Mutating a minibinder against a Chloroflexota deaminase

The target is a reactive intermediate/imine deaminase from Chloroflexota.

Target sequence: MQKESVTTPLVPTPTNPFSLAVKMKGFAFVSGQIGKGIDGKVKEGFAAQTRQAMENLKAIITAAGSSMDDVVKVNIYVTDISKMGELNAIYREYFSEPLPARATVEVTGLGLMAEVEIDAIVACD

Starting minibinder: MRILVQSAKNRKGNPQYVVLIIDDDGDLLPHSIEKIYTDEDGDIWGKIRFLDPSIDDIYVLLEKN

The predicted pose of the binder on its target:
């Protein structure tokens, strides 16, 4: 069985060497999404970036033939961990019980000076 | 305002819709799909409620019969 890449017209095609997601063996592994909209621009402000990143994940996961309800793991990378409350308020809009497993860490920097990056592993066929 | 719709099937074969709504500046307009229904012609529509309550609900064509 060979891995399959995923694309969607709702998320910009990567210009760097990665796929938006890769499907294999009943899972899709979704690349970290920053708050970059379809215009190619990182949105201004932590909340706007978080919401855009979550919408990007949702578009990719849906294109992979799955749903946010089938997400099993989420990793979140932020440049300022004190904004966890704001992150969680937006994050909970996208998931229902049972919630995915999750890690959130503070990092020194993210691509394009982003304030948040979110990746996911989702069950799929 | 620009509206983009992605239609795909989930693992159970049921349709799912992603609606992206962007203002004239290219910024995301946060929203939810409050209701999905089929009209008399078989077209599938979504009632969109914006996070900003000052923006009126709209109806978006999700899938043409």
């Amino acid at each position: 069985m060979q891995k399959e890449s995923v694309t969607t017209p709702l998320v910009p095609t990567p210009t760097n060497p990665f796929s938006l997601a890769v499907k294999m063996k009943g899972f899709a592994f979704v690349s970290g999404q920053i708050g970059k909209g379809i215009d190619g621009k990182v949105k201004e402000g932590f909340a706007a970036q978080t919401r855009q990143a979550m919408e990007n994940l949702k578009a990719i996961i849906t294109a992979a033939g799955s749903s946010m309800d089938d997400v099993v793991k989420v990793n979140i990378y932020v440049t300022d961990i004190s904004k966890m409350g704001e992150l969680n308020a937006i994050y909970r809009e996208y998931f229902s019980e049972p919630l995915p497993a999750r890690a959130t860490v503070e990092v020194t920097g993210l691509g394009l000076m982003a304030e948040v990056e979110i990746d996911a592993i989702v069950a799929c066929d | 305002m620009r509206i983009l719709v992605q239609s795909a099937k989930n693992r159970k074969g049921n349709p799912q819709y992603v609606v992206l709504i962007i203002d004239d500046d290219g910024d995301l307009l946060p929203h939810s799909i409050e209701k999905i229904y089929t009209d008399e012609d078989g077209d599938i529509w979504g009632k969109i409620r914006f996070l900003d309550p000052s923006i009126d609900d709209i109806y978006v064509l999700l899938e043409k019969n």

Each mutation's effect is inferred from its predicted interface, so structures and outcomes alike are computed rather than measured.

The first trial is Q6W. Gln6, on the binder's first strand, hydrogen-bonds to the target's Thr8 and the backbone of Ala59, and rests against Leu10 and Ala63. Predicted affinity falls sharply. The variant cannot be placed reliably on the target, probably because tryptophan is too bulky and cannot reproduce the amide's hydrogen bonds. The starting design remains the incumbent, the best so far, on which each trial builds.

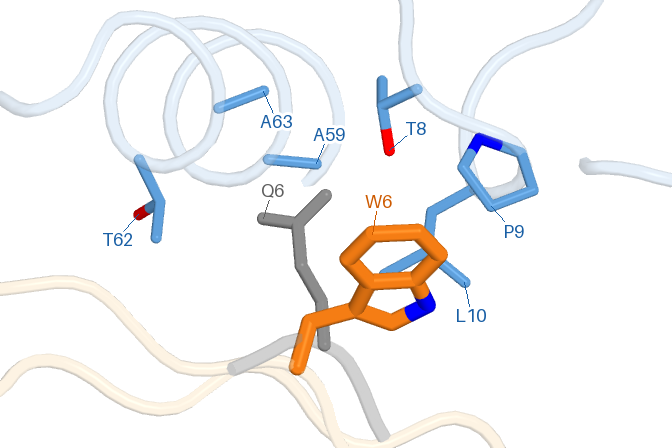
Q6W near target Thr8, Leu10, Ala59 and Ala63, with the old side chain gray, the new one orange and target residues blue. Throughout, dashed lines are the polar contacts of just the one model drawn; some don't hold up in repeat predictions, and the text doesn't count them.

Q6L replaces the same hydrogen-bonding glutamine with leucine. This too is predicted to weaken binding greatly, and leaves the pose uncertain. Leucine is close to glutamine in size, so bulk cannot be the whole story. Both replacements remove the amide, which suggests that its hydrogen bonds matter. Gln6 stays.

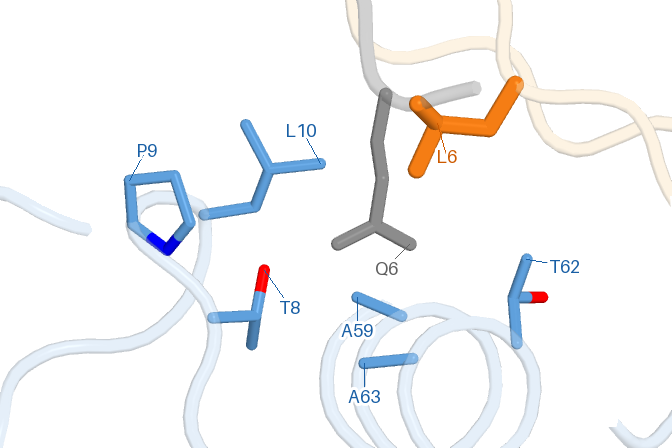
Q6L with target Thr8, Leu10, Ala59 and Ala63.

G26N alters a binder loop glycine whose backbone hydrogen-bonds to target Lys43. Predicted affinity holds about level, and the incumbent stands. Asparagine keeps that bond and also touches target Asp39. A backbone bond needs no particular side chain, which may explain the tolerance.

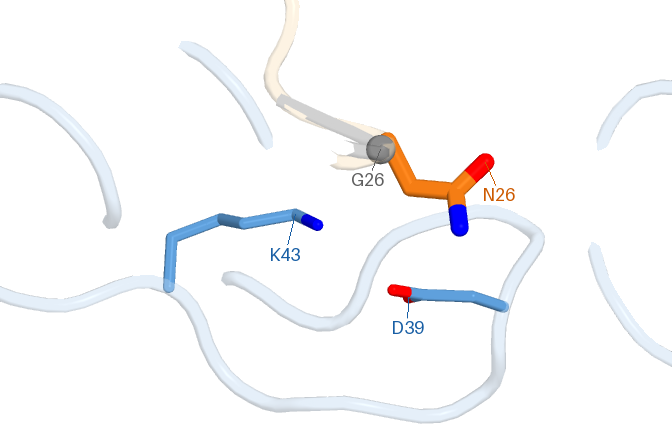
G26N beside target Asp39 and Lys43.

L51V shortens the binder's Leu51, a loop residue that only grazes target Arg51. Predicted binding is essentially unchanged, so leucine stays. Valine has no consistent target contact, and binder Val18 loses touch with target Lys58 and Ala59. These contacts appear to be dispensable.

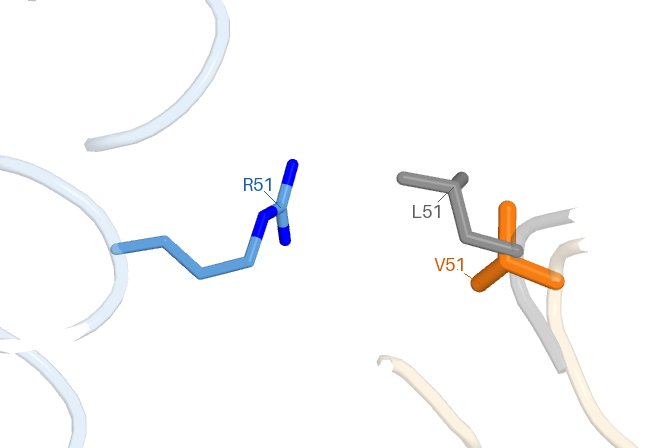
L51V beside target Arg51.

Next comes R11S. From a binder loop, Arg11 forms salt bridges with the target's Asp70 and Asp125, lies against Ala123 and Cys124, and hydrogen-bonds to Gly65 backbone to backbone. Predicted affinity drops steeply, and the mutation is discarded. No dependable pose emerges, plausibly because serine has neither the reach nor the charge to engage the aspartates.

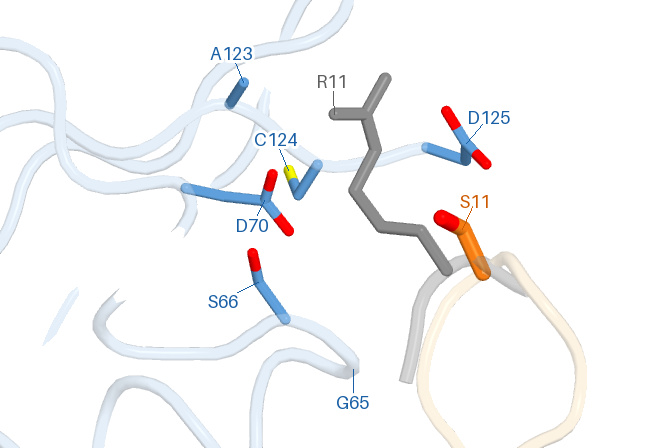
R11S overlaid on the earlier design's pose, with target Gly65, Asp70, Ala123, Cys124 and Asp125.

Q16S changes a glutamine on the binder's second strand that hydrogen-bonds to the backbone of target Ser66 and touches Ser67. The result is a large fall in predicted affinity, and Gln16 is retained. The variant's placement is uncertain. Serine can also hydrogen-bond, but it may be too short to span this gap.

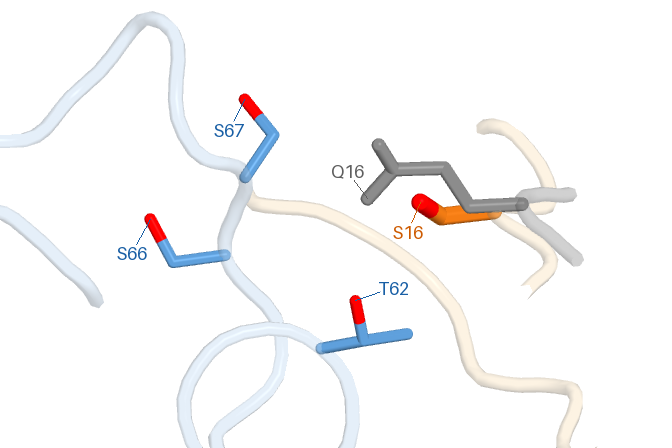
Q16S with target Thr62, Ser66 and Ser67.

R11Q puts glutamine in place of the binder arginine that pairs with target Asp70 and Asp125. It is predicted to weaken binding, though less severely than serine, and Arg11 stays. Again there is no reliable pose. Glutamine preserves some length and polarity, but both replacements are neutral, pointing to positive charge as a likely requirement.

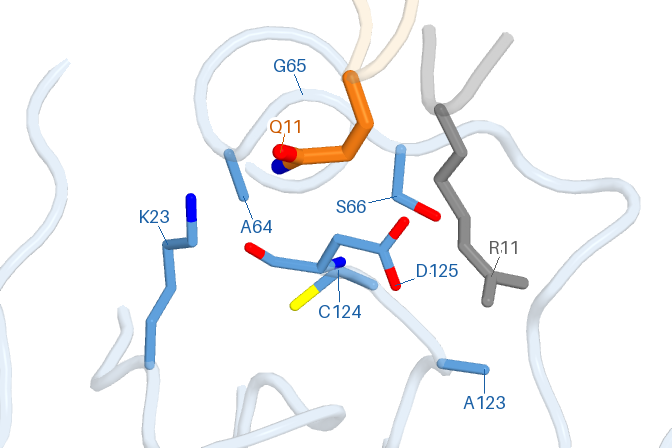
R11Q near target Gly65, Ser66, Ala123, Cys124 and Asp125.

I22Y changes a second-strand isoleucine that leans on target Ile38. Predicted affinity rises, and this variant becomes the incumbent. Tyrosine keeps the Ile38 contact, reaches target Gln52, and hydrogen-bonds to both Gln52 and the Ile38 backbone. Binder Leu20 also gains contact with target Glu55, while binder Val18 loses target Lys58. The site seems to suit a ring that supplies packing surface and carries a polar tip.

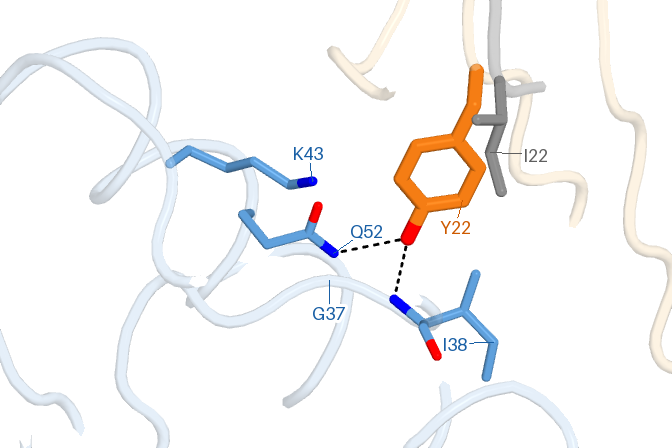
I22Y among target Gly37, Ile38, Lys43 and Gln52.

K9Q replaces a first-strand lysine that just brushes target Gly65 and Ser66. Predicted affinity falls, so the incumbent is unchanged. Glutamine makes only faint contact with target Thr62 and Gly65. Nearby, binder Arg11 still touches target Asp125 but loses that salt bridge, along with its packing against Asp70 and Ala123. The cost may therefore be indirect, through a displaced arginine.

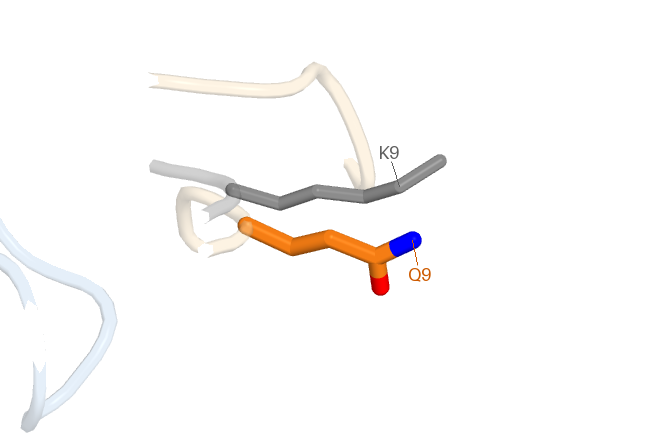
K9Q, with no target residue close enough to be drawn.

L20M acts on the binder's second strand, where Leu20 sits against target Leu10 and Glu55. The mutation is predicted to strengthen binding and joins I22Y in the incumbent. Methionine has the same partners, and binder Val18 regains target Lys58. The contacts change little, but a flexible, unbranched side chain may let the strand settle more closely.

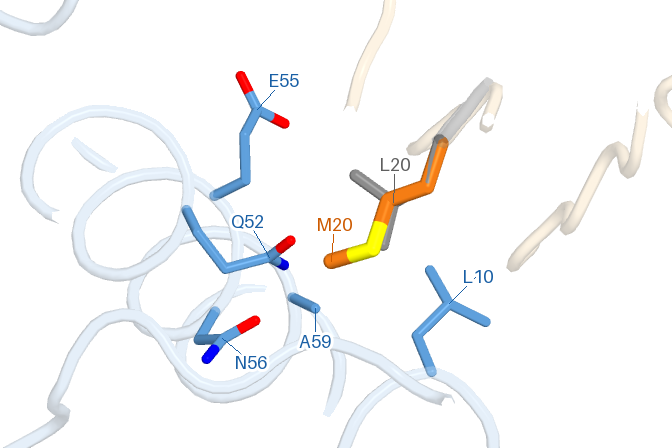
L20M with target Leu10, Gln52, Glu55, Asn56 and Ala59.

N10T changes the binder's Asn10, which ends the first strand and lightly touches target Gly65. Predicted affinity goes down, and asparagine is kept. Threonine touches Gly65 just as lightly, but neighboring Arg11 loses its backbone hydrogen bond to that glycine and its packing against target Ser66 and Asp70, while gaining packing against Asp125. Threonine branches close to the backbone and may reshape the arginine's loop.

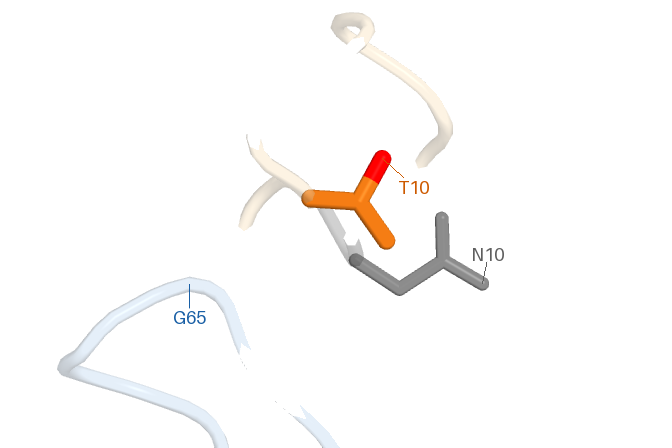
N10T beside target Gly65.

A8Q enlarges the binder's Ala8, a first-strand residue resting on target Thr62. Weaker binding is predicted, so alanine remains. Glutamine touches both Thr62 and Ala63. Binder Arg11 gains packing against target Asp125 but loses Ser66, and binder Val18 loses target Lys58. The larger side chain may hold the strands away from the target helix.

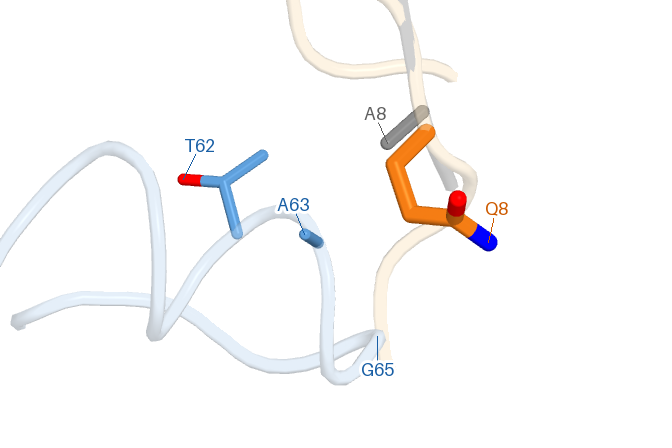
A8Q with target Thr62, Ala63 and Gly65.

H31A trims a histidine on the binder's third strand that has no persistent target contact. Predicted affinity rises, and the incumbent now carries I22Y+L20M+H31A. Alanine has no persistent contact either, so the contacts do not explain the gain.

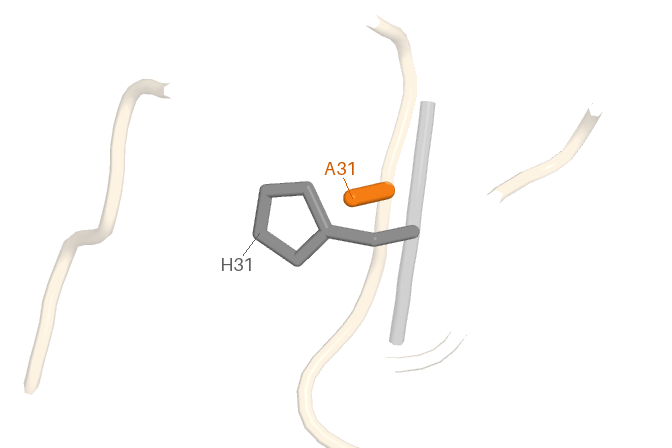
H31A, with no target residue near enough to be drawn.

L51Y returns to the binder loop leucine that skims target Arg51. Predicted affinity hardly moves, and the mutation is not adopted. Tyrosine lies against Arg51 and hydrogen-bonds to target Glu93, and binder Leu28 gains contact with Arg51. Since valine also made little difference, this position seems peripheral, and added contacts here need not pay off.

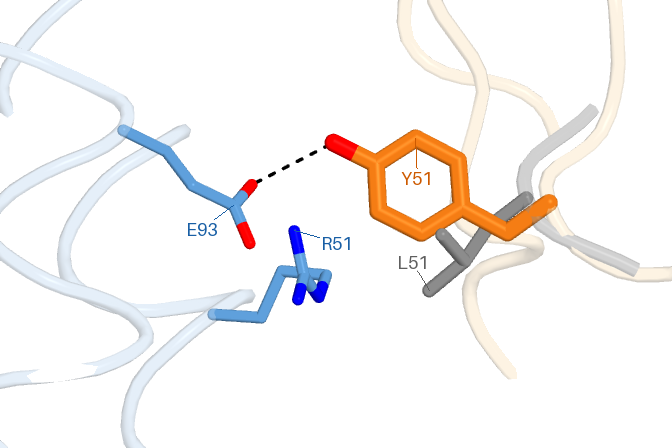
L51Y with target Arg51 and Glu93.

N14E introduces a negative charge on the binder's second strand, where Asn14 makes no lasting target contact. Predicted binding stays much the same, and so does the incumbent. Glutamate finds no steady partner either, presumably because it lies outside the interface.

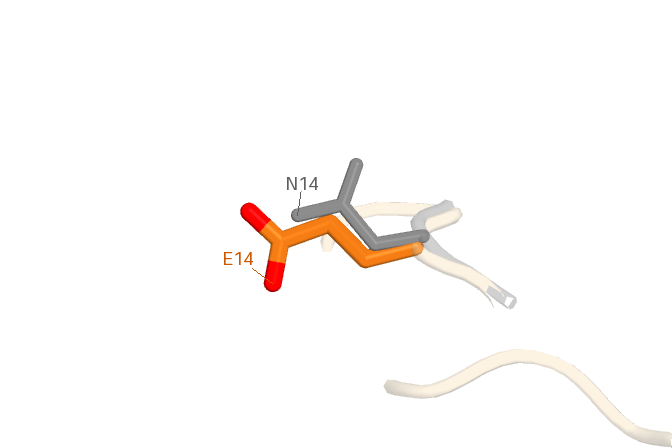
N14E, with no target residue close enough to be shown.

M20Y replaces the binder methionine lying against target Leu10 and Glu55. It is predicted to weaken binding greatly, and methionine is kept. The variant has no trustworthy pose. Leucine and methionine both fit here, so the space is probably too tight for a rigid aromatic ring.

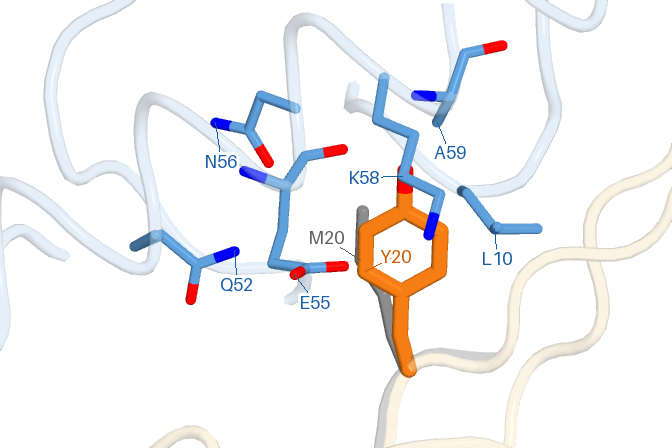
M20Y overlaid on the earlier design's pose, with target Leu10, Gln52, Glu55, Asn56, Lys58 and Ala59.

The best design overall is I22Y+L20M+H31A. Its predicted affinity is far above that of the start, and its interface is modelled with confidence.

Final minibinder: MRILVQSAKNRKGNPQYVVMIYDDDGDLLPASIEKIYTDEDGDIWGKIRFLDPSIDDIYVLLEKN

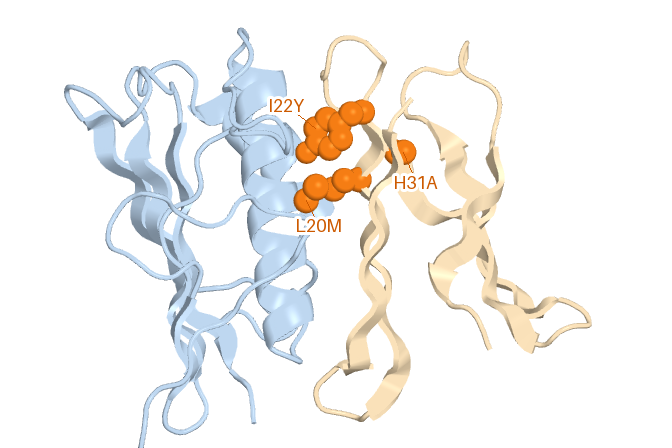
The final complex, with the target pale blue, the binder pale orange and side chains that differ from the start as orange spheres.

For this target, the predictions favor a binder whose first two strands lie along the helix running from Arg51 to Ala63, with polar anchors on the adjoining loops. Binder position 6 favors glutamine, hydrogen-bonding to target Thr8 and the Ala59 backbone. Position 11 favors arginine, long and positive enough to pair with target Asp70 and Asp125. Position 22 favors tyrosine, which combines packing and hydrogen bonds at target Ile38 and Gln52. Gln16 is also worth keeping, although it is not among the final design's main contacts.

Between the anchors, the predictions favor modest nonpolar side chains: the binder's Ala8 against target Thr62, and its Met20 against target Leu10 and Glu55. Binder Leu4 and Val18 also cover Leu10, but were not varied. Alanine is preferred to histidine at binder position 31 for reasons that remain unclear, while positions 14, 26 and 51 tolerate the substitutions tried. The changes to avoid are extra bulk at positions 8 and 20, removal of the anchors' amide or charge, and replacements of binder Lys9 or Asn10 that unsettle Arg11.